# Substitutions in a minibinder against a mycobacterial PknH-like domain

The target was a PknH-like extracellular domain-containing protein from Mycobacterium, and the sequence used may represent a single domain. Its site consisted mostly of loops, with contributions from several strands, and a 90-residue minibinder faced it chiefly through helices 1 and 4.

Target sequence: MLLDVTTLNSMLGVSNLTPRADVSRNDTLAFSGGDNDHPECGGVHHPALQRELDNSGYLGVRIQAVSDPRMTENIVDDGAIYYSTAKAANDFVDKQAQAWEKCNGITLHPDPALHDGIWMVGTVANRGGMVSVINTQEGAEGWQCQRALTARNNVVIDVNSCGFNRNDQAIAIATRMADRVTPH

Starting binder: MSFFAEQRKALIEVMVEFQELVQSGEITKEKLISLAEQLLEIAKEVGEDSKIAKAVSRFLKRIKKKKSEITQEDIDELHELMIDHYFHLI

Modelled complex:
């Protein structure tokens, strides 16, 4: 259900994406970190946070990362998070959607000691069970990350797509990943 | 290129070296310290008092005082600090 690099290159209109096995996760360990001054917003800015997955009943994760060689044009962190039931997967997405929707238009500060690196949360959309938002980094010349989150069967699909001029890249990636989930 | 783009570039270079040493089984105490020192330098550029700079400093102090060989847990801790900083930059 994870997309190969050739597919991601095609979807993003580039040819230089490389795998980041140094970031990838499998088994049960998700991403630690992602702290900010609005933990009530859940995973609104970062995918597959261990803190958000703890106590959700997830059974495992597969998270890949890809980027251009310098991480200056495109970063994709995309994951499949496995649950025992479709209800558990849908419950996780519903909980995240409720949290994200409270945080339209807020400013996130990952570290109060840092003046820069502030993220402005866009307007959260929830259309047909696909939860999405575009977040913009202040002072970074328009650098953006689009989040997309959905459930298909017992799988949560969680995507972050960073770059310039984000529009639907994370949504498209999440949709393609969800279509590859085997029906049960 | 923005300041954060330069920081991401610097971080990925350290992370690639780390992964190569781990995959080859060539990660030693001295190499772990060297990688942590590079991470600290990167972290201090975003803020000397940042949470990540403090965490890396504590890791370095602990490893430098360690009398025994490094463990897989020590290697994993540095990896998680790198990932934490990666997330501060994106």
């Amino acid at each position: 259900m994870l997309l190969d690099v050739t597919t991601l290159n095609s979807m993003l209109g580039v040819s230089n994406l490389t795998p980041r096995a140094d970031v990838s996760r499998n088994d049960t360990l998700a991403f630690s970190g992602g702290d900010n001054d609005h933990p009530e917003c859940g995973g609104v800015h970062h995918p597959a946070l261990q803190r958000e997955l703890d106590n959700s009943g997830y059974l495992g994760v597969r998270i890949q990362a890809v980027s251009d060689p310098r991480m200056t044009e495109n970063i994709v962190d995309d994951g499949a998070i496995y649950y025992s039931t479709a209800k558990a997967a849908n419950d996780f997405v519903d909980k995240q959607a409720q949290a994200w929707e409270k945080c339209n238009g807020i400013t996130l500060h990952p570290d109060p000691a840092l003046h820069d690196g502030i993220w402005m949360v866009g307007t959260v959309a929830n259309r047909g069970g696909m939860v999405s938002v575009i977040n913009t980094q202040e002072g970074a010349e328009g650098w953006q990350c689009q989040r997309a989150l959905t459930a298909r069967n017992n799988v949560v699909i969680d995507v972050n797509s960073c770059g310039f001029n984000r529009n639907d890249q994370a949504i498209a990636i999440a949709t393609r990943m969800a279509d590859r989930v085997t029906p049960h | 290129m923005s300041f954060f783009a330069e920081q991401r570039k610097a971080l990925i270079e350290v992370m690639v070296e780390f992964q190569e040493l781990v995959q080859s089984g060539e990660i030693t105490k001295e190499k772990l310290i060297s990688l942590a020192e590079q991470l600290l330098e990167i972290a201090k550029e975003v803020g000397e008092d940042s949470k990540i700079a403090k965490a890396v400093s504590r890791f370095l102090k602990r490893i430098k005082k360690k009398k025994s060989e490094i463990t897989q847990e020590d290697i994993d801790e540095l990896h998680e600090l790198m990932i934490d900083h990666y997330f501060h930059l994106i």

All structures and binding effects described here were predicted computationally, and none is an experimental finding. Each trial was built on, and compared with, the best design so far, called the template.

Trial 1. M15Y replaced a helix 1 methionine that lay against target Asp22. Predicted affinity fell sharply. The binder could not be placed reliably, perhaps because a rigid ring did not fit where a flexible chain had.

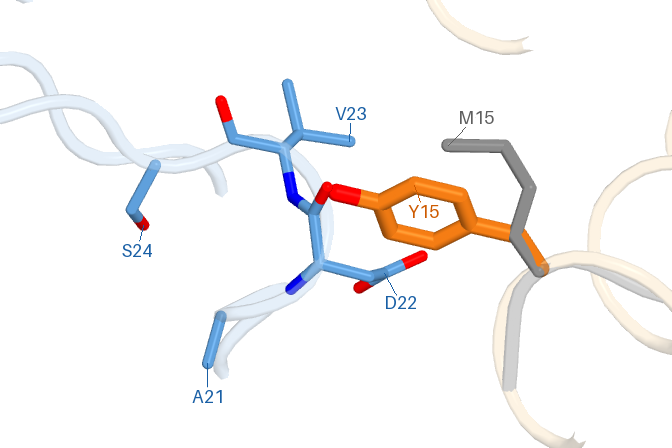
M15Y beside target Ala21, Asp22 and Val23, with the old side chain gray, the new one orange and target residues blue. In every panel, a dashed line is a polar contact in that particular model; only those that persist from model to model count as bonds in the text.

Trial 2. I83K and Y86H changed helix 4, where Ile83 touched target Val23 and Phe31, and Tyr86 contacted target Val23 and Met71 while hydrogen bonding to Asp77. The calculation strongly disfavored the pair and gave no dependable pose. A charge on a nonpolar patch or a shorter reach toward Asp77 could have been responsible.

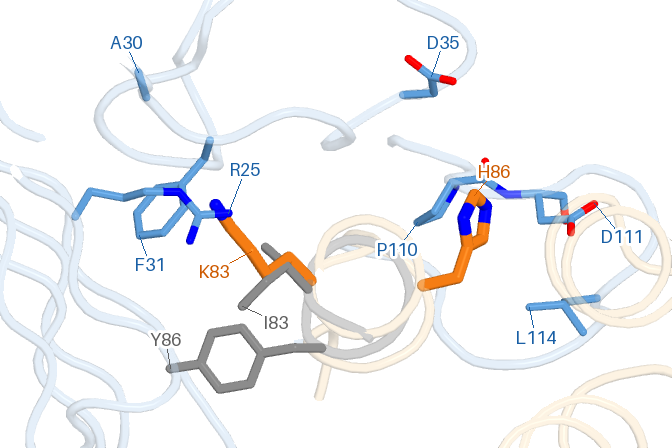
I83K and Y86H, with target Arg25, Phe31, Asp35 and Asp111.

Trial 3. Y86A removed the same tyrosine ring, and I90Q changed the last residue, whose backbone hydrogen bonded to target His45 and His46. Computed binding went down. The binder adopted a different pose, with both new residues against target Tyr82, suggesting that at least one of the old side chains had helped hold it in place.

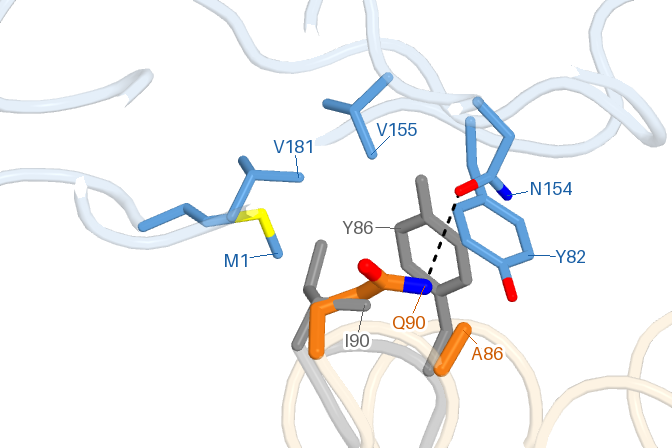
Y86A and I90Q, with target Met1, Tyr82 and Asn154.

Trial 4. F4Y and R8M altered helix 1. Phe4 had rested on target Asp116, Gly117 and Gln137, while Arg8 lay against target Met71 and Trp143 and hydrogen bonded to the Met71 backbone. Predicted affinity was essentially unchanged. Tyr4 bonded to the backbone of target Asp116, and Met8 kept only the packing on Met71, so a gain may have offset a loss.

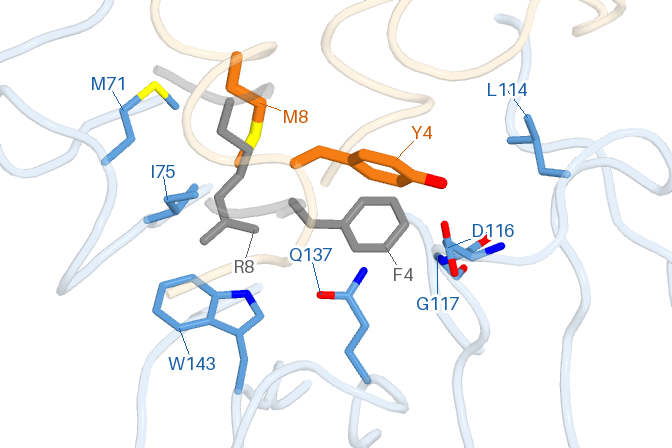
F4Y and R8M among target Met71, Asp116, Gly117 and Trp143.

Trial 5. R8Y and I90Y replaced the arginine beside target Met71 and Trp143 and the isoleucine beside target His45 and His46. Together they were predicted to diminish binding. Tyr90 made hydrogen bonds to target Asp77 and Asn160, but binder Tyr86 lost its hold on Asp77, as though the tyrosines competed. Tyr8 touched target Met71 and Ile75 without the arginine's hydrogen bond.

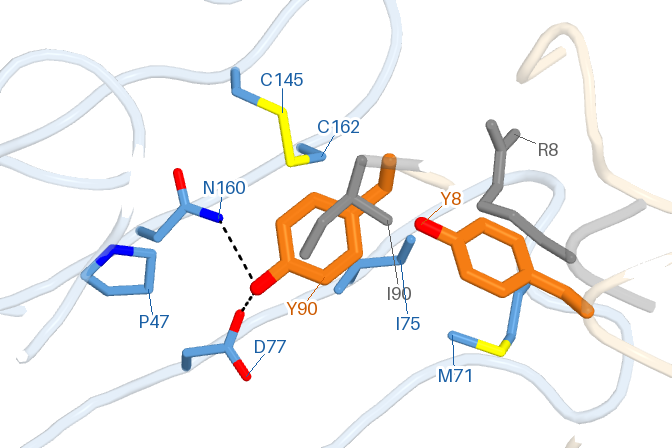
R8Y and I90Y, with target Met71, Ile75, Asp77 and Asn160.

Trial 6. R8Q and I12F changed two helix 1 residues that contacted target Met71, with Ile12 also reaching target Arg20. Predicted affinity decreased greatly, and no reliable complex emerged. Glutamine may have been too short and polar, or phenylalanine too bulky.

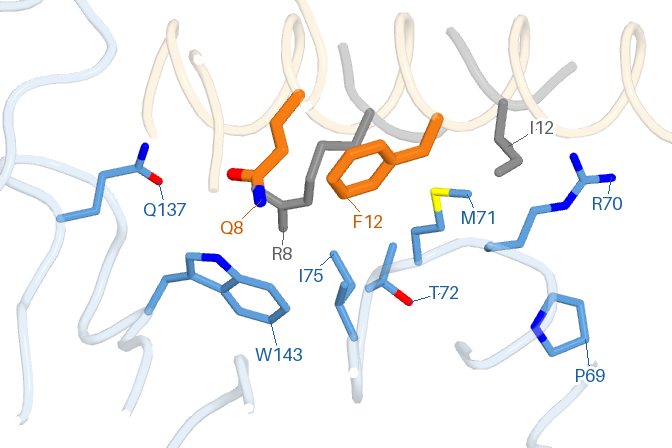
R8Q and I12F around target Arg70, Met71 and Trp143.

Trial 7. R8I again replaced the arginine at target Met71, while S50R changed a loop serine touching target Leu114. Computed binding went far down. With no trustworthy pose, the cost of a branched residue at position 8 could not be separated from that of a large, charged one at 50.

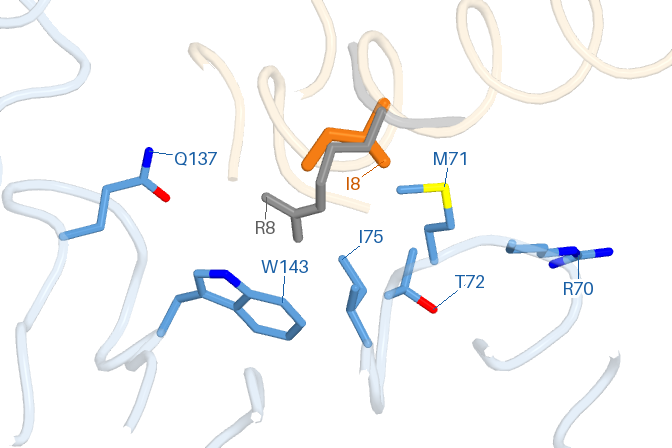
R8I, with target Met71, Ile75 and Trp143.

Trial 8. K9T replaced a helix 1 lysine that lay against target Arg70, close to its positive charge. Predicted affinity rose, and this design became the template. Thr9 kept the packing and added a hydrogen bond to the Arg70 backbone. Relief of charge repulsion was the likely benefit, and it came despite the loss of a hydrogen bond between binder Glu80 and target Ser32.

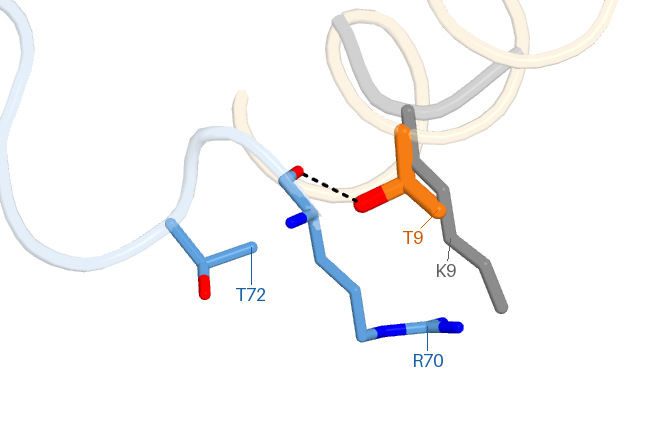
K9T beside target Arg70 and Thr72.

Trial 9. R8I and S50N revisited the arginine on target Met71 and Trp143 and the serine on target Leu114. The pair was heavily disfavored by the calculation. Ile8 still touched Met71 but lost the hydrogen bond and Trp143, while Asn50 left Leu114 and only grazed target Asp111. Either loss could have mattered, since both R8I variants also changed Ser50.

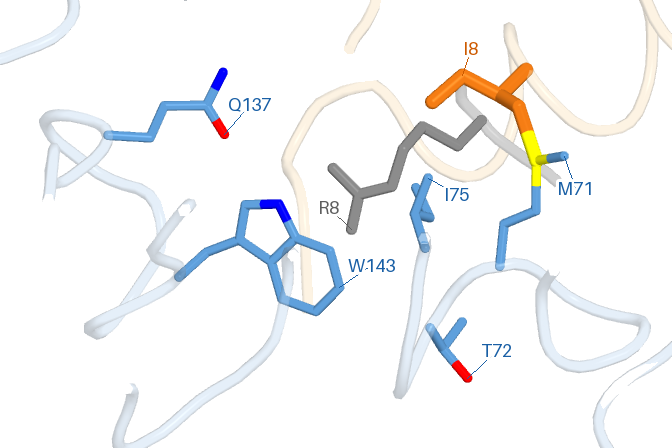
R8I near target Met71, Thr72 and Trp143.

Trial 10. Y86V alone replaced the tyrosine spanning target Val23, Met71 and Asp77. Predicted affinity fell steeply. Val86 reached none of these and touched target Asp22 instead. In line with the histidine and alanine variants, this suggested a need for a long aromatic side chain that could cover nonpolar surface and deliver a hydroxyl to the carboxylate.

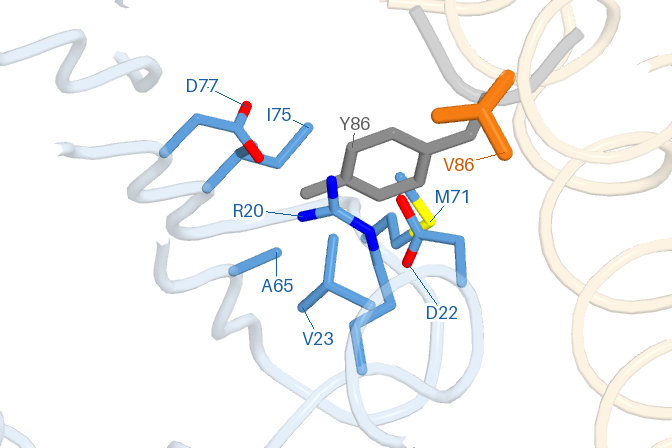
Y86V, with target Asp22, Val23, Met71 and Asp77.

Trial 11. F4Y and M15S changed the phenylalanine on target Asp116, Gly117 and Gln137 and the methionine on target Asp22. Computed binding went up, and both substitutions entered the template. Tyr4 preserved the ring's contacts and added a hydrogen bond to the Gly117 backbone, while Ser15 only brushed target Arg20 and Asp22. The added bond or reduced bulk near Asp22 may have helped, but neither was tested alone.

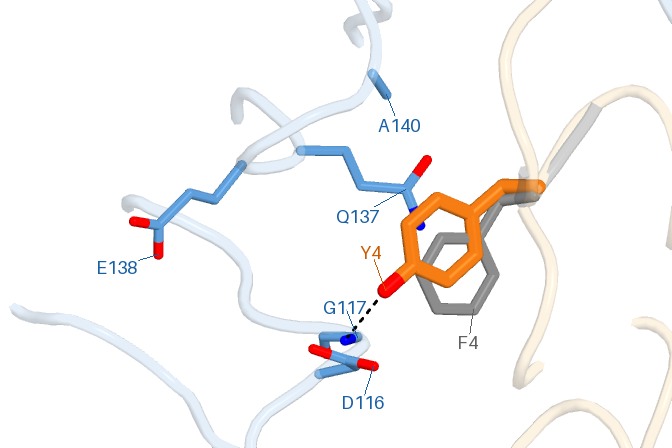
F4Y beside target Asp116, Gly117 and Gln137.

Trial 12. T9A replaced the threonine bonded to target Arg70, and K51P replaced a helix 3 lysine that formed a salt bridge with target Asp35 and a backbone hydrogen bond to target Asp111. A large decrease in predicted affinity followed. Ala9 scarcely reached Arg70, and Pro51 kept only the packing on Asp111. Proline has neither a charge nor a backbone NH, which plausibly hurt, although the alanine may have contributed.

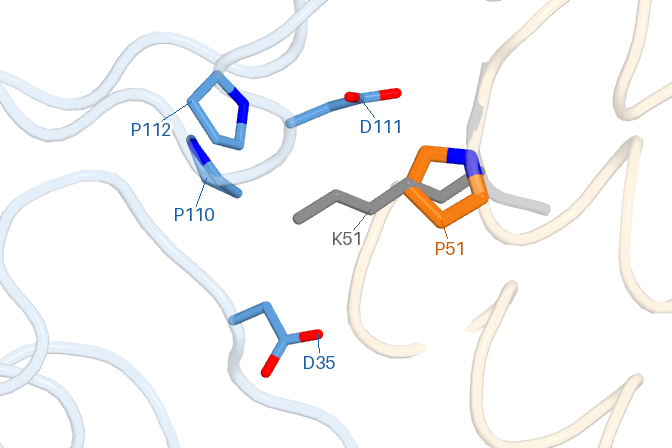
K51P, with target Asp35, Pro110 and Asp111.

Trial 13. H79R and E80R changed neighbors on helix 4, a histidine bonded to the backbone of target Asp22 and a glutamate paired with target Arg25. Predicted affinity decreased. Arg79 found no stable partner, and Arg80 merely skimmed target Ser32. Both polar links were gone, and added positive charge near Arg25 was probably unfavorable.

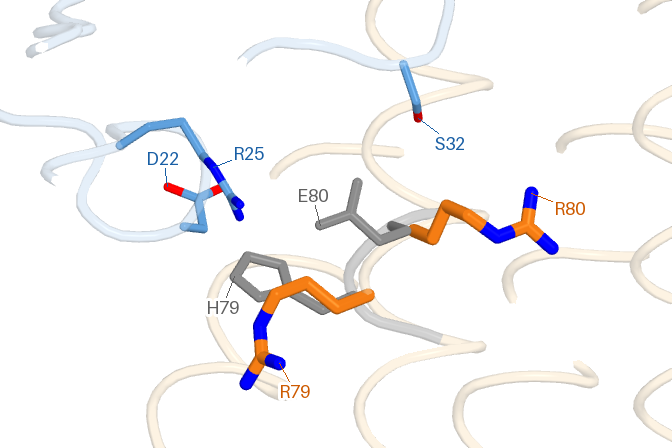
H79R and E80R, with target Asp22, Arg25 and Ser32.

Trial 14. I12V shortened an isoleucine then touching target Arg70 and Met71, and H88F replaced a helix 4 histidine in marginal contact with target Pro110 and Asp111. The combination was predicted to boost binding and became the template. Val12 retained Met71, Phe88 settled against target Pro110 and Leu114, and binder Ser15 gained a hydrogen bond to target Asp22. Better coverage of the nonpolar Pro110 and Leu114 patch was a plausible cause, though the substitutions were not separated.

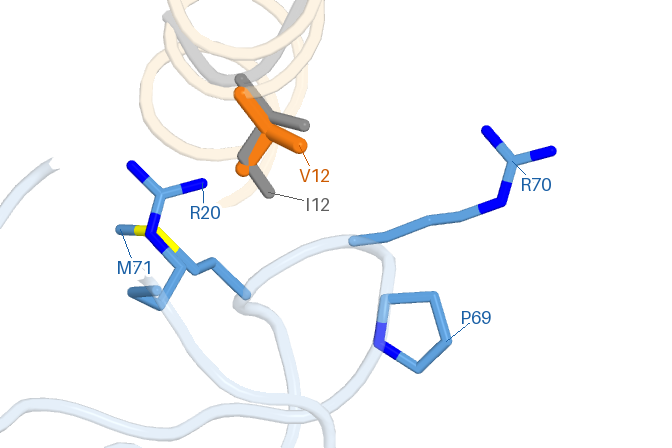
I12V near target Arg20, Arg70 and Met71.

Trial 15. T9I replaced the threonine that packed against target Arg70 and bonded to its backbone. Computed binding held about level, and the template was kept. Ile9 lost the bond but touched both Arg70 and target Thr72. This supported the idea that removing the lysine's charge had mattered more than adding a hydroxyl.

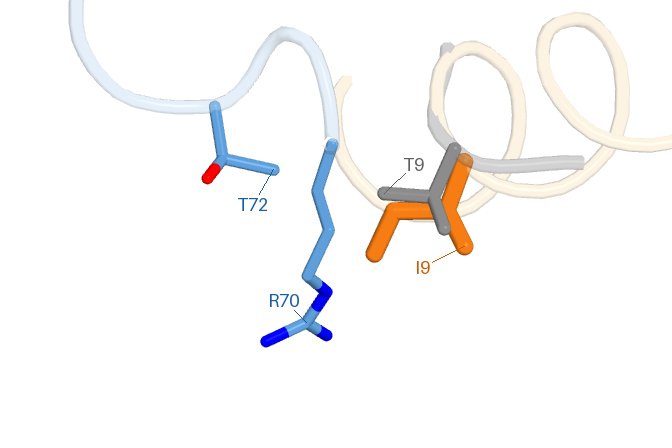
T9I beside target Arg70 and Thr72.

Trial 16. D84G and F87L altered helix 4, where Asp84 hardly reached target Ser32 and Phe87 sat among target Val23, Phe31, His46, Pro47 and Asp77. The calculation showed no clear preference, so neither was retained. Gly84 made no lasting contact, while Leu87 kept Phe31 and His46 and added target Gly33 and Gly34. The pocket apparently accepted an aliphatic side chain.

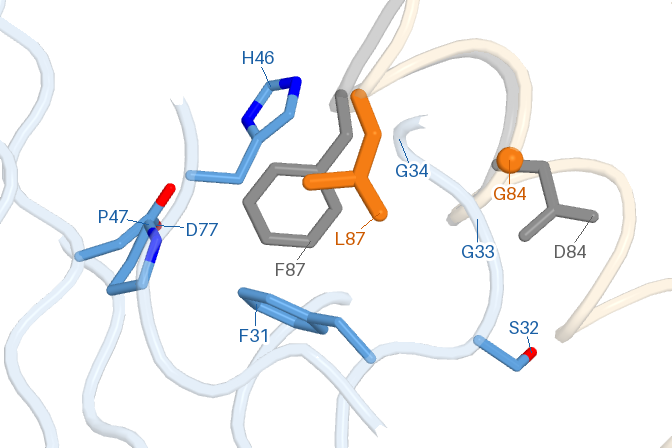
D84G and F87L, with target Phe31, Ser32, Gly33 and His46.

Trial 17. E80W and F87I replaced the glutamate paired with target Arg25 and the same pocket phenylalanine. Predicted affinity stayed about the same, leaving the template unchanged. Trp80 made only glancing contact with target Ser32, and Ile87 lay against target Gly34 and His46. Binder Asp76 took over the salt bridge to Arg25, which may have compensated.

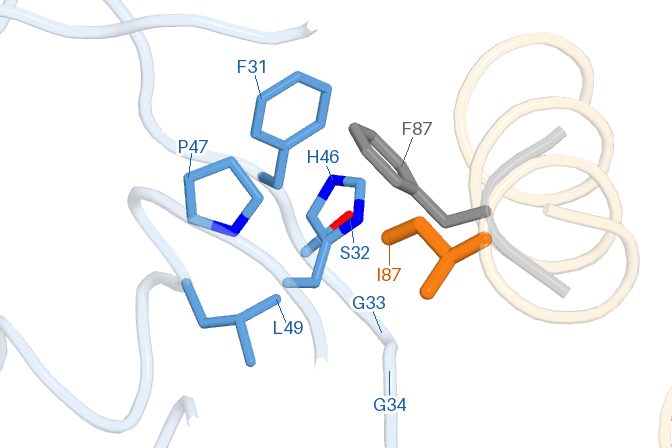
F87I among target Phe31, Gly34, His46 and Pro47.

The best design was the template from trial 14, which carried F4Y, K9T, I12V, M15S and H88F. Its predicted binding was far better than that of the starting design, and its interface was modelled with confidence.

Final binder: MSFYAEQRTALVEVSVEFQELVQSGEITKEKLISLAEQLLEIAKEVGEDSKIAKAVSRFLKRIKKKKSEITQEDIDELHELMIDHYFFLI

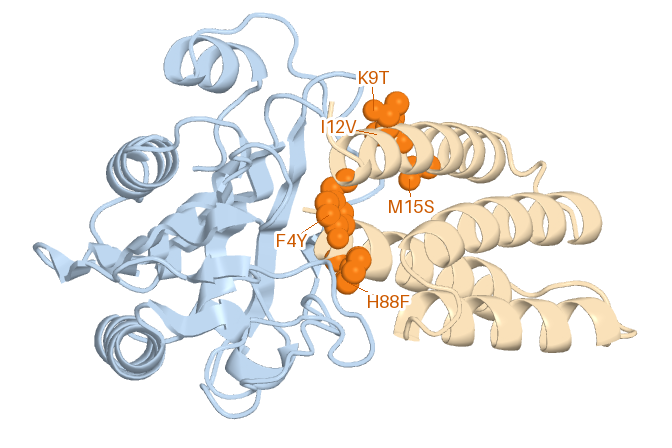
The final complex, with the target pale blue, the binder pale orange and side chains that differ from the start as orange spheres.

On helix 4, the predictions most clearly favored tyrosine at position 86, reaching across target Val23 and Met71 to Asp77. They accepted phenylalanine, leucine or isoleucine at 87. Paired substitutions, which gave less certain evidence, pointed to nonpolar residues at 83 and 88, facing target Phe31 and the Pro110 and Leu114 patch respectively, and to keeping binder His79 and an acidic partner for target Arg25.

On helix 1, the predictions favored an uncharged threonine or isoleucine at 9, beside target Arg70. The best design also had tyrosine at 4, bonded to target Gly117, compact residues at 12 and 15, and arginine at 8 against target Met71 and Trp143. Only methionine, also long and unbranched, replaced that arginine without a net predicted loss. Elsewhere, the calculation preferred designs that kept binder Ser50, Lys51 and Ile90. It disfavored shortening Tyr86, placing tyrosine at 15, and positive charge next to target Arg25 or Arg70.